# Tuning a nanobody against YdeE

The starting design is a 125-residue nanobody modeled against YdeE, a transcriptional regulator from Bacillales, with all three CDR loops touching the target.

Target sequence: MMLLDDIEIVMKPEIKLVGYQAQASLNEDIQGNIVRNLRAKLKLDAPHVPNMKDAGMYLIQIYPDVEWTPDVVFTHIVAIEVQESQQIAEQMITHTVPAGRFIRFIHAGSEAEIDETYHAVNDWLVNNGYDEPRAFDMEHWAEAMLSGEEETQIQIYVPI

Starting design: QVQLQESGGGLVQAGGSLRLSCAASGRTDGILAVGWFRKAPGKEREFVAAIYRSSGNTYYADSVKGRFAFSRDNAKNTVYLQMNSLKPEDTAVYYCVANTNPRSSLTTEKGYDYWGQGTQVTVSS

Backbone model:
């Protein structure tokens, strides 16, 4: 569920990321566990990435400028933050999130419930005058959540 | 690619009850939530309720909270809306709807890609 008391406008500096990407529709991801598998692969490979800034993981979802259907292909990036962008393995990619303003939302609950949080996020955005199409969404998964040591609290950043 | 089949509408006196059904068929794997909108004469379509496929969590418009309740039969791929303590202002055409877009609003018409044909509910005073 979305924690209403934790909605915040924040200024984020430039974020340099290294990880994996995939082009997939929602239906393809549901059927093939594409993002989950990328996250699992990165969890194994991340300890070998030099200049890692922290052990948390990002998910960047980049949307095409087309009418939505669950078969529309979009970009999924699972990555870790590094101090300097560099490509360590041939299959890894680099991605840079520009410095900018975001609205930060908190998802508290299971990963299976995150779509409910996104619906609540989008309701909040419309009701508060942030109804312009956005080019991407960003999630941050802290190391403690990735290890299973704490309840899932995922930070969701919507660029404004 | 998704078909929604509604049933259970009808005429009922104020204070009575009805149960609406919505059966989904076709490519249902991408459905995130199934819900109901209603259109009363002279009013815009409005959100009534939704149930999430994966979690079973439910959301209700304030005007129906405590009176309407979801249940579901996963084996039949069907959701039910139990409507109790019905009022004349509940009179409307009720549409089953399905959401497939996580980047949408649950409570707006634009958030729903699939719509049933509608079923009339009439509550007499």
């Amino acid at each position: 569920m979305m924690l209403l008391d934790d909605i915040e406008i924040v200024m984020k500096p430039e974020i340099k990321l290294v990880g994996y990407q995939a082009q997939a529709s929602l239906n393809e991801d549901i059927q093939g566990n594409i993002v989950r598998n990328l996250r699992a692969k990165l969890k194994l490979d991340a300890p070998h990435v030099p200049n890692m800034k922290d052990a948390g993981m990002y998910l960047i979802q980049i949307y095409p400028d087309v009418e939505w259907t669950p078969d529309v292909v979009f970009t999924h990036i699972v990555a870790i933050e590094v101090q300097e962008s560099q490509q360590i393995a041939e299959q890894m990619i680099t991605h840079t999130v520009p410095a900018g303003r975001f609205i930060r939302f908190i998802h508290a609950g299971s990963e299976a419930e995150i779509d409910e949080t996104y619906h609540a996020v989008n309701d909040w955005l419309v009701n508060n005058g942030y109804d312009e199409p956005r080019a991407f969404d960003m999630e941050h998964w802290a190391e403690a959540m990735l290890s299973g040591e704490e309840e899932t609290q995922i930070q969701i950043y919507v660029p404004i | 690619q998704v078909q929604l089949q509604e049933s259970g509408g009808g005429l009922v006196q104020a204070g009575g009850s009805l149960r609406l059904s919505c059966a989904a068929s076709g490519r249902t794997d991408g459905i995130l939530a199934v819900g109901w909108f209603r259109k009363a004469p002279g009013k815009e379509r409005e959100f009534v309720a939704a149930i999430y496929r994966s979690s079973g969590n439910t959301y209700y418009a304030d005007s129906v909270k405590g009176r309407f309740a979801f249940s579901r039969d996963n084996a039949k791929n069907t959701v039910y809306l139990q409507m109790n303590s019905l009022k004349p202002e509940d009179t409307a055409v009720y549409y089953c709807v399905a959401n497939t877009n996580p980047r949408s609003s649950l409570t707006t018409e634009k958030g729903y890609d699939y719509w049933g044909q509608g079923t009339q509910v009439t509550v007499s005073s």

Every structure and effect described here is computed, not measured. Residues are numbered sequentially along each chain, not by an antibody scheme.

The binder sits across a helix of the target. Its CDR2 residues Y52, S55, N57 and Y59 surround target E116, while its L32, Y52, N99, N101 and L106 meet target H119. Binder S105 and T107 hydrogen-bond to target D123. Beside the helix, binder residues 100 to 103 lie against a target loop bearing Y63, W68 and P70, and binder R27 forms a salt bridge with that loop's D71. This design is the first incumbent, the best so far, on which each trial builds.

## Trial 1: G30F and S104T

Together, G30F in CDR1 and S104T in CDR3 have a neutral influence on predicted binding. G30 only grazes the target, whereas F30 rests against target N27 and Q31. T104 stays as peripheral as the serine. Lost contacts elsewhere, including binder Y59's hydrogen bond to target E116, may offset the new packing. Neither mutation is kept.

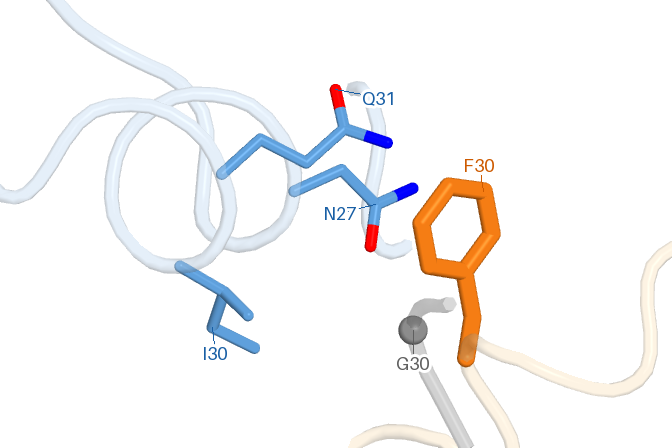
G30F near target N27, I30 and Q31, with the old side chain gray, the new one orange and target residues blue. Only one of the repeated predictions is pictured each time, with dashes for its possible hydrogen bonds; only those that persist from model to model count as bonds in the text.

## Trial 2: R103W and S104P

The modeled interaction of the R103W, S104P variant loses much of the incumbent's strength. Binder R103 originally lies against target Y63, but the variant cannot be placed reliably. A bulky ring or a constrained backbone could disturb CDR3, and the pair is dropped.

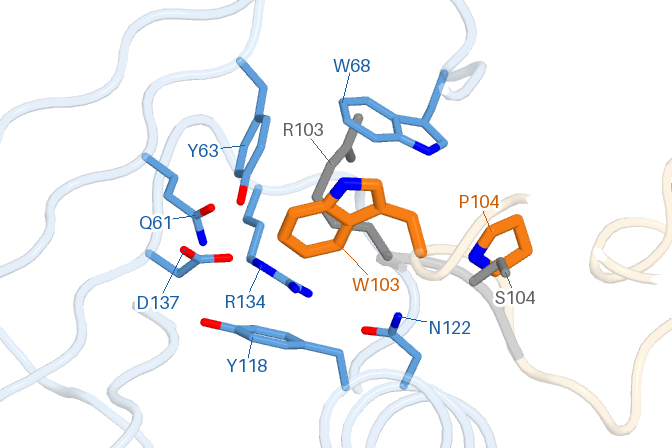
R103W and S104P, with target residues including Y63, W68 and Y118.

## Trial 3: S104T and S105P

When S104T and S105P are modeled, the complex is about as stable as before. Binder position 105 trades a hydrogen bond to target D123 for packing against N122 and D123, while T104 remains marginal. Binder R27 loses its salt bridge, and the incumbent stands.

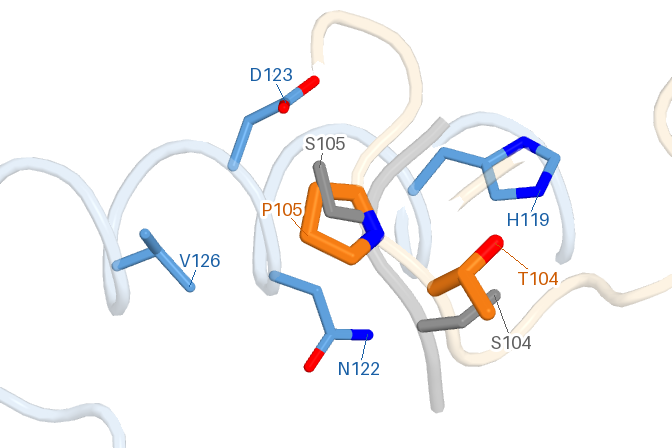
S104T and S105P near target H119, N122, D123 and V126.

## Trial 4: Y52S

The Y52S binder is predicted to bind far more weakly than the incumbent. The CDR2 tyrosine presses against target E116 and H119 and hydrogen-bonds to the latter. Serine merely brushes E116, apparently too short to do the same work, and is discarded.

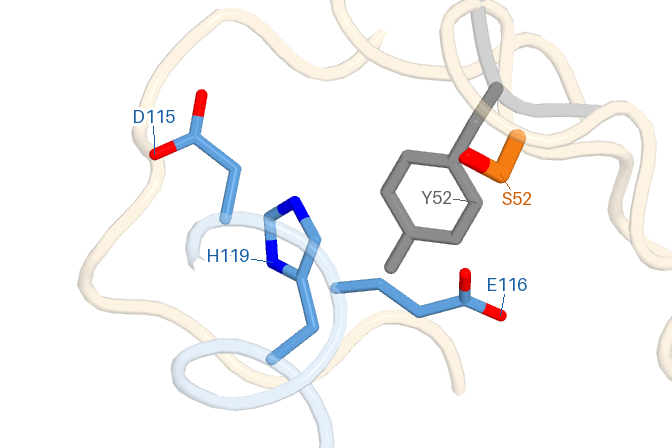
Y52S beside target D115, E116 and H119.

## Trial 5: L32F and S54I

Combining L32F in CDR1 with S54I in CDR2 strongly disfavors predicted binding. Leucine contacts target D115 and H119, but phenylalanine keeps only H119. I54 loses the serine's faint touch on target A112, and binder R27's salt bridge disappears. Either mutation could be responsible, and neither is kept.

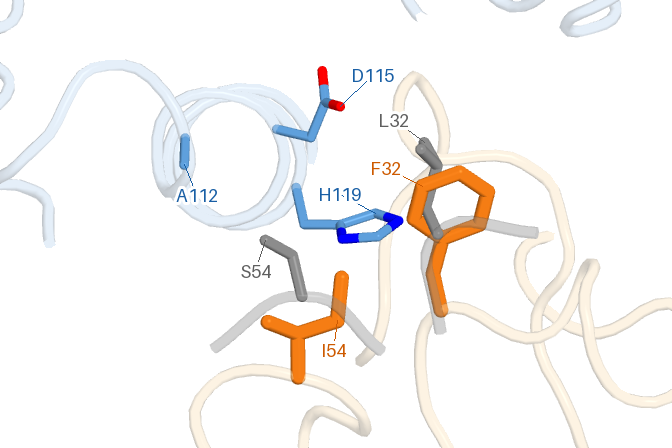
L32F and S54I with target A112, D115 and H119.

## Trial 6: L32Q and R103M

With L32Q and R103M, the computed interaction is far weaker than the incumbent's. The original residues lean on the target's helix and its Y63, respectively. The variant has no dependable placement, so contacts cannot show which change matters. Both are set aside.

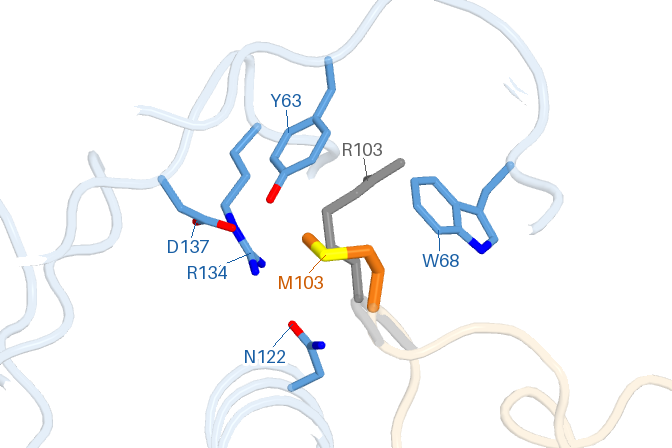
R103M with target residues including Y63, W68 and N122.

## Trial 7: R103F

Modeling R103F alone destabilizes the complex. Beyond the arginine's partner, target Y63, phenylalanine reaches Q61, W68, F74 and Y118. However, binder N57, Y59 and P102 lose hydrogen bonds to target E113, E116 and N122, respectively. The added aromatic packing may not repay those losses, and R103 stays.

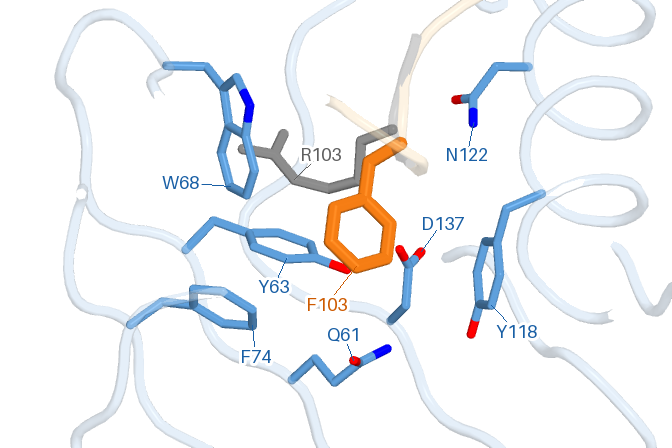
R103F among target Q61, Y63, W68, F74 and Y118.

## Trial 8: T58A and S105P

The binder carrying T58A and S105P is expected to bind more strongly than the incumbent. P105 again replaces the serine's hydrogen bond with packing against target N122 and D123, and its ring may also stiffen CDR3. Binder position 58 has no consistent target contact before or after. The contacts do not explain why this pair outperforms that of trial 3. Both mutations enter the new incumbent.

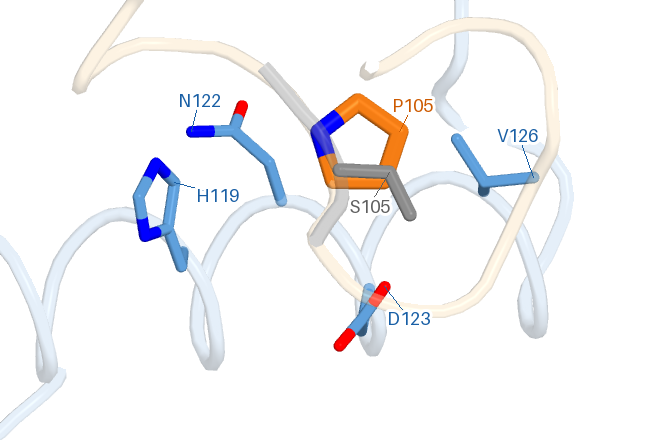
S105P beside target H119, N122, D123 and V126.

## Trial 9: L32S

L32S in CDR1 heavily disfavors binding in the model. Serine hydrogen-bonds to target H119 where leucine packed against it, and binder Y52 and N101 lose their own hydrogen bonds to that histidine. A small polar group seems a poor substitute for leucine's nonpolar surface, so L32 remains.

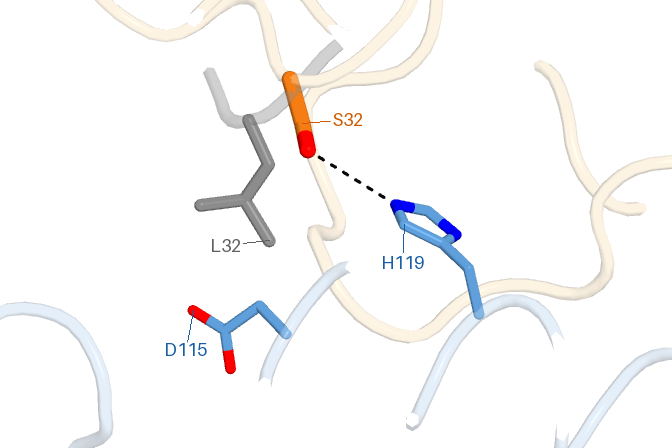
L32S near target D115 and H119.

## Trial 10: Y52R and T108D

The predicted interaction of the Y52R, T108D variant falls far below the incumbent's, and no reliable arrangement emerges. Arginine removes the binder's ring from target E116 and H119. T108 lightly touches target D123 and V126, so aspartate there might be repelled by D123. These explanations are tentative, and the pair is dropped.

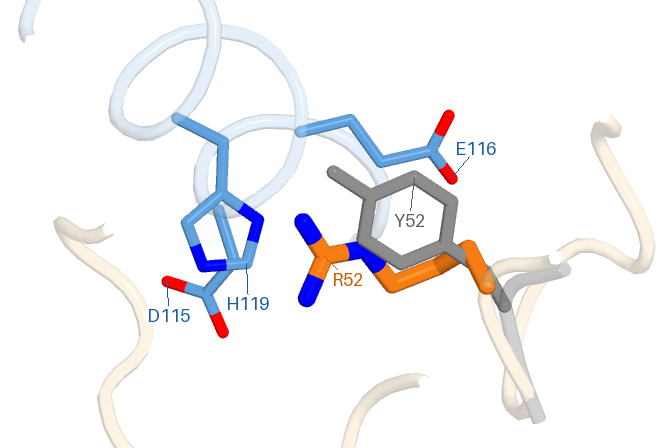
Y52R laid onto the earlier design's pose, with target D115, E116 and H119.

## Trial 11: N101Y and P105L

When N101Y and P105L are modeled, the complex is greatly destabilized. In the incumbent, N101 rests on target W68 and makes a backbone hydrogen bond with H119, while P105 meets the helix. Larger side chains may crowd this stretch, but the variant's placement is too uncertain to tell. Neither is kept.

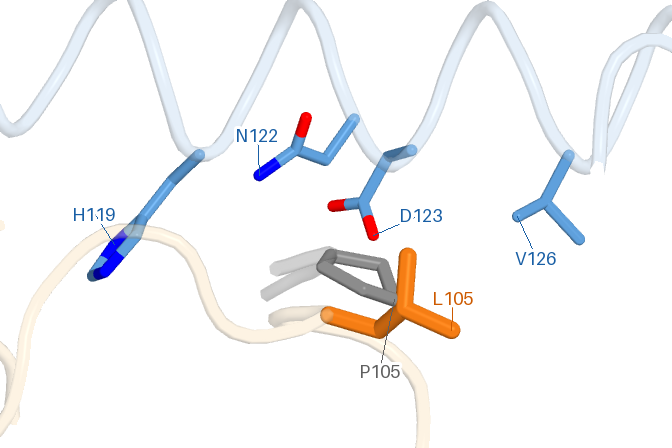
P105L with target H119, N122, D123 and V126.

## Trial 12: S55T

The S55T binder is predicted to bind more tightly than the incumbent. Threonine preserves the serine's hydrogen bond to target E116 and adds contact with A112, plausibly through its extra methyl group. Nearby, binder N57 regains a hydrogen bond to target E113, and binder Y59 settles against E116. S55T joins the incumbent.

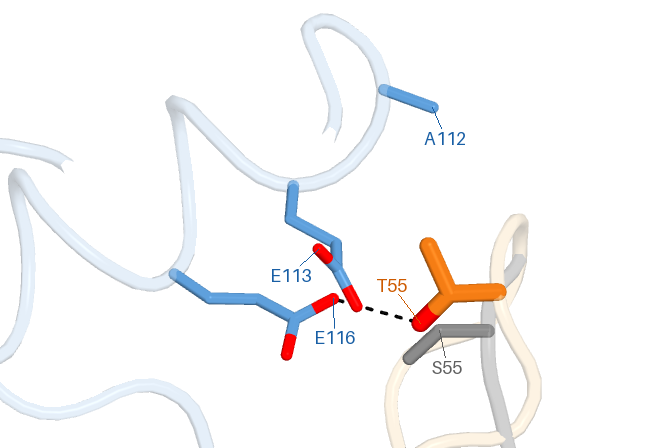
S55T beside target A112, E113 and E116.

## Trial 13: N101L and P105N

N101L with P105N in CDR3 sharply disfavors predicted binding. L101 touches target P70 in place of W68 and H119, and N105 keeps target N122 but loses D123. The binder shifts, giving up its R27 salt bridge and L32's contact with target H119. The disruption thus reaches beyond the mutated loop, and the incumbent holds.

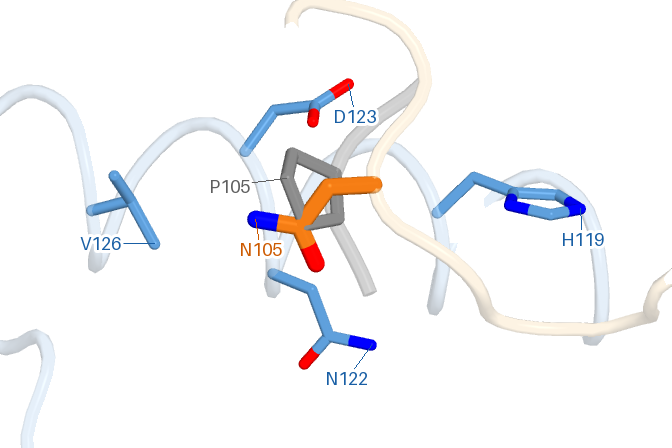
P105N near target H119, N122, D123 and V126.

## Trial 14: P105S

The modeled interaction of the P105S reversion loses strength against the incumbent. Serine restores the hydrogen bond to target D123 and still lies against it, but gives up proline's packing on N122. This isolates position 105 and suggests that proline's shape or rigidity is worth more than that bond. P105 stays.

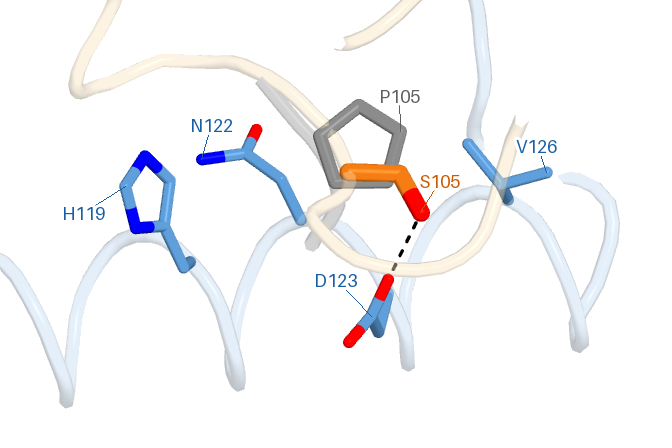
P105S with target H119, N122, D123 and V126.

## Trial 15: Y52H

Modeling Y52H destabilizes the complex severely. Histidine retains contact with target E116 and a hydrogen bond to H119, but no longer packs against H119. Binder T55 also loses target A112. The hydrogen bond appears insufficient without tyrosine's larger ring, so Y52 is retained.

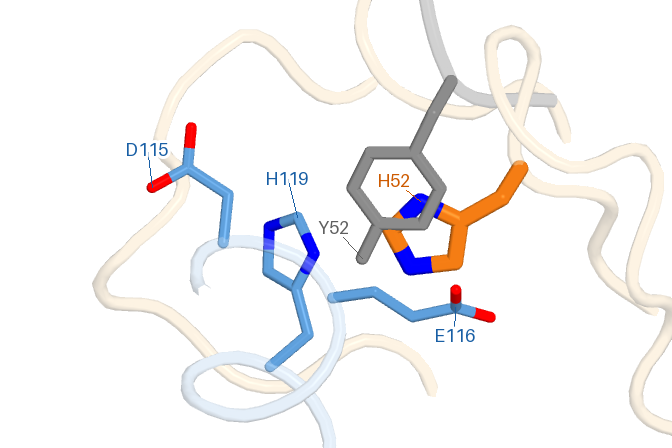
Y52H beside target D115, E116 and H119.

## Trial 16: G30F

With G30F alone, the binder is expected to bind more strongly than the incumbent. Glycine skims target N27 and P70, whereas phenylalanine covers the loop residues T69, P70 and D71. Binder D29 gains a hydrogen bond to target N27, though it also approaches the like-charged D71. In trial 1 the ring lay elsewhere, so the intervening mutations or the absence of S104T may explain the different result. G30F is carried forward.

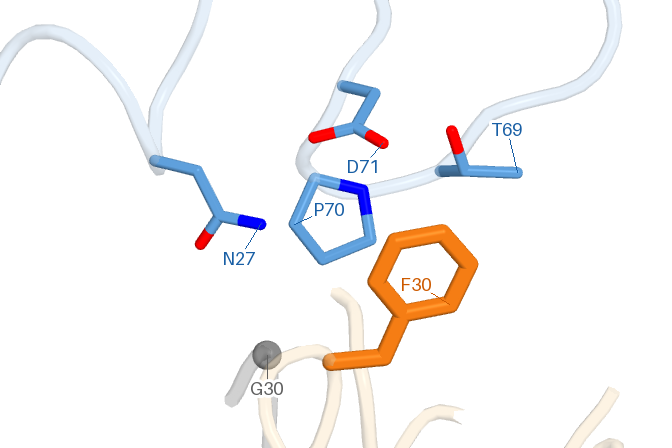
G30F with target N27, T69, P70 and D71.

## Trial 17: F30M

F30M in CDR1 disfavors predicted binding. Methionine keeps only target P70 among the ring's partners, and binder D29 loses its hydrogen bond to target N27. A flexible chain probably covers this loop less well than a flat ring. F30 remains.

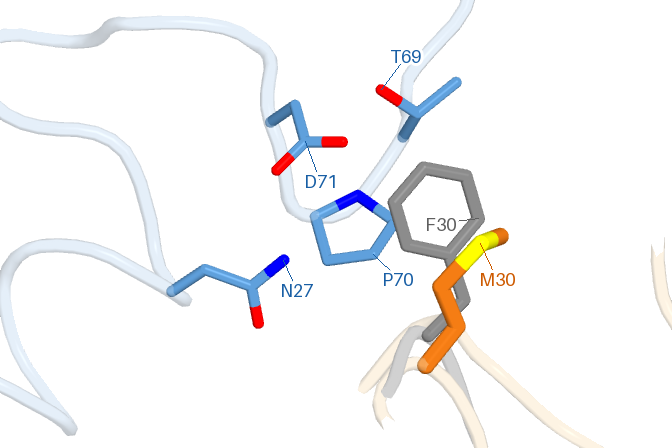
F30M near target N27, T69, P70 and D71.

## What YdeE wants from a binder

The best design carries G30F, S55T, T58A and S105P. It has a confidently modeled interface and is predicted to bind far better than the start.

Final design: QVQLQESGGGLVQAGGSLRLSCAASGRTDFILAVGWFRKAPGKEREFVAAIYRSTGNAYYADSVKGRFAFSRDNAKNTVYLQMNSLKPEDTAVYYCVANTNPRSPLTTEKGYDYWGQGTQVTVSS

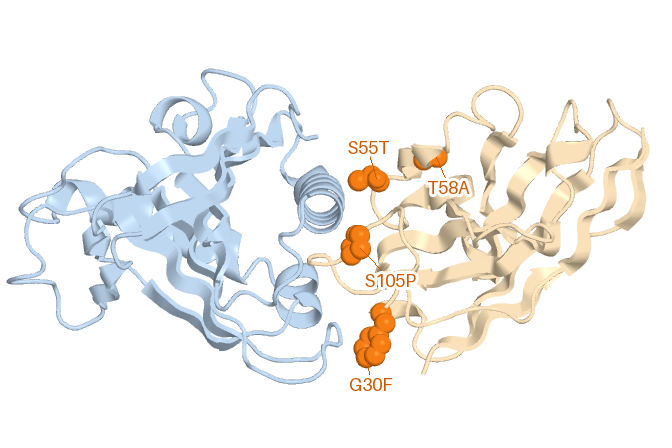
The final complex, with the target pale blue, the binder pale orange and side chains that differ from the start as orange spheres.

The predictions favor a binder that encloses target H119 with leucine at 32 and tyrosine at 52, and offers hydrogen bonds to target E116 from T55, N57 and Y59. Further along the helix, they prefer proline at binder position 105 against target N122 and D123. On the target's T69 to D71 loop they prefer phenylalanine at 30, at least alongside the other retained mutations. The contribution of binder A58 is never isolated.

They disfavor shrinking binder Y52, trading packing for a serine hydrogen bond at 32 or 105, and replacing R103 with phenylalanine despite its wider contacts. Binder N101 is also best left alone, although it is changed only in paired mutations. Overall, the modeled target rewards added packing that leaves the core around E116 and H119 intact.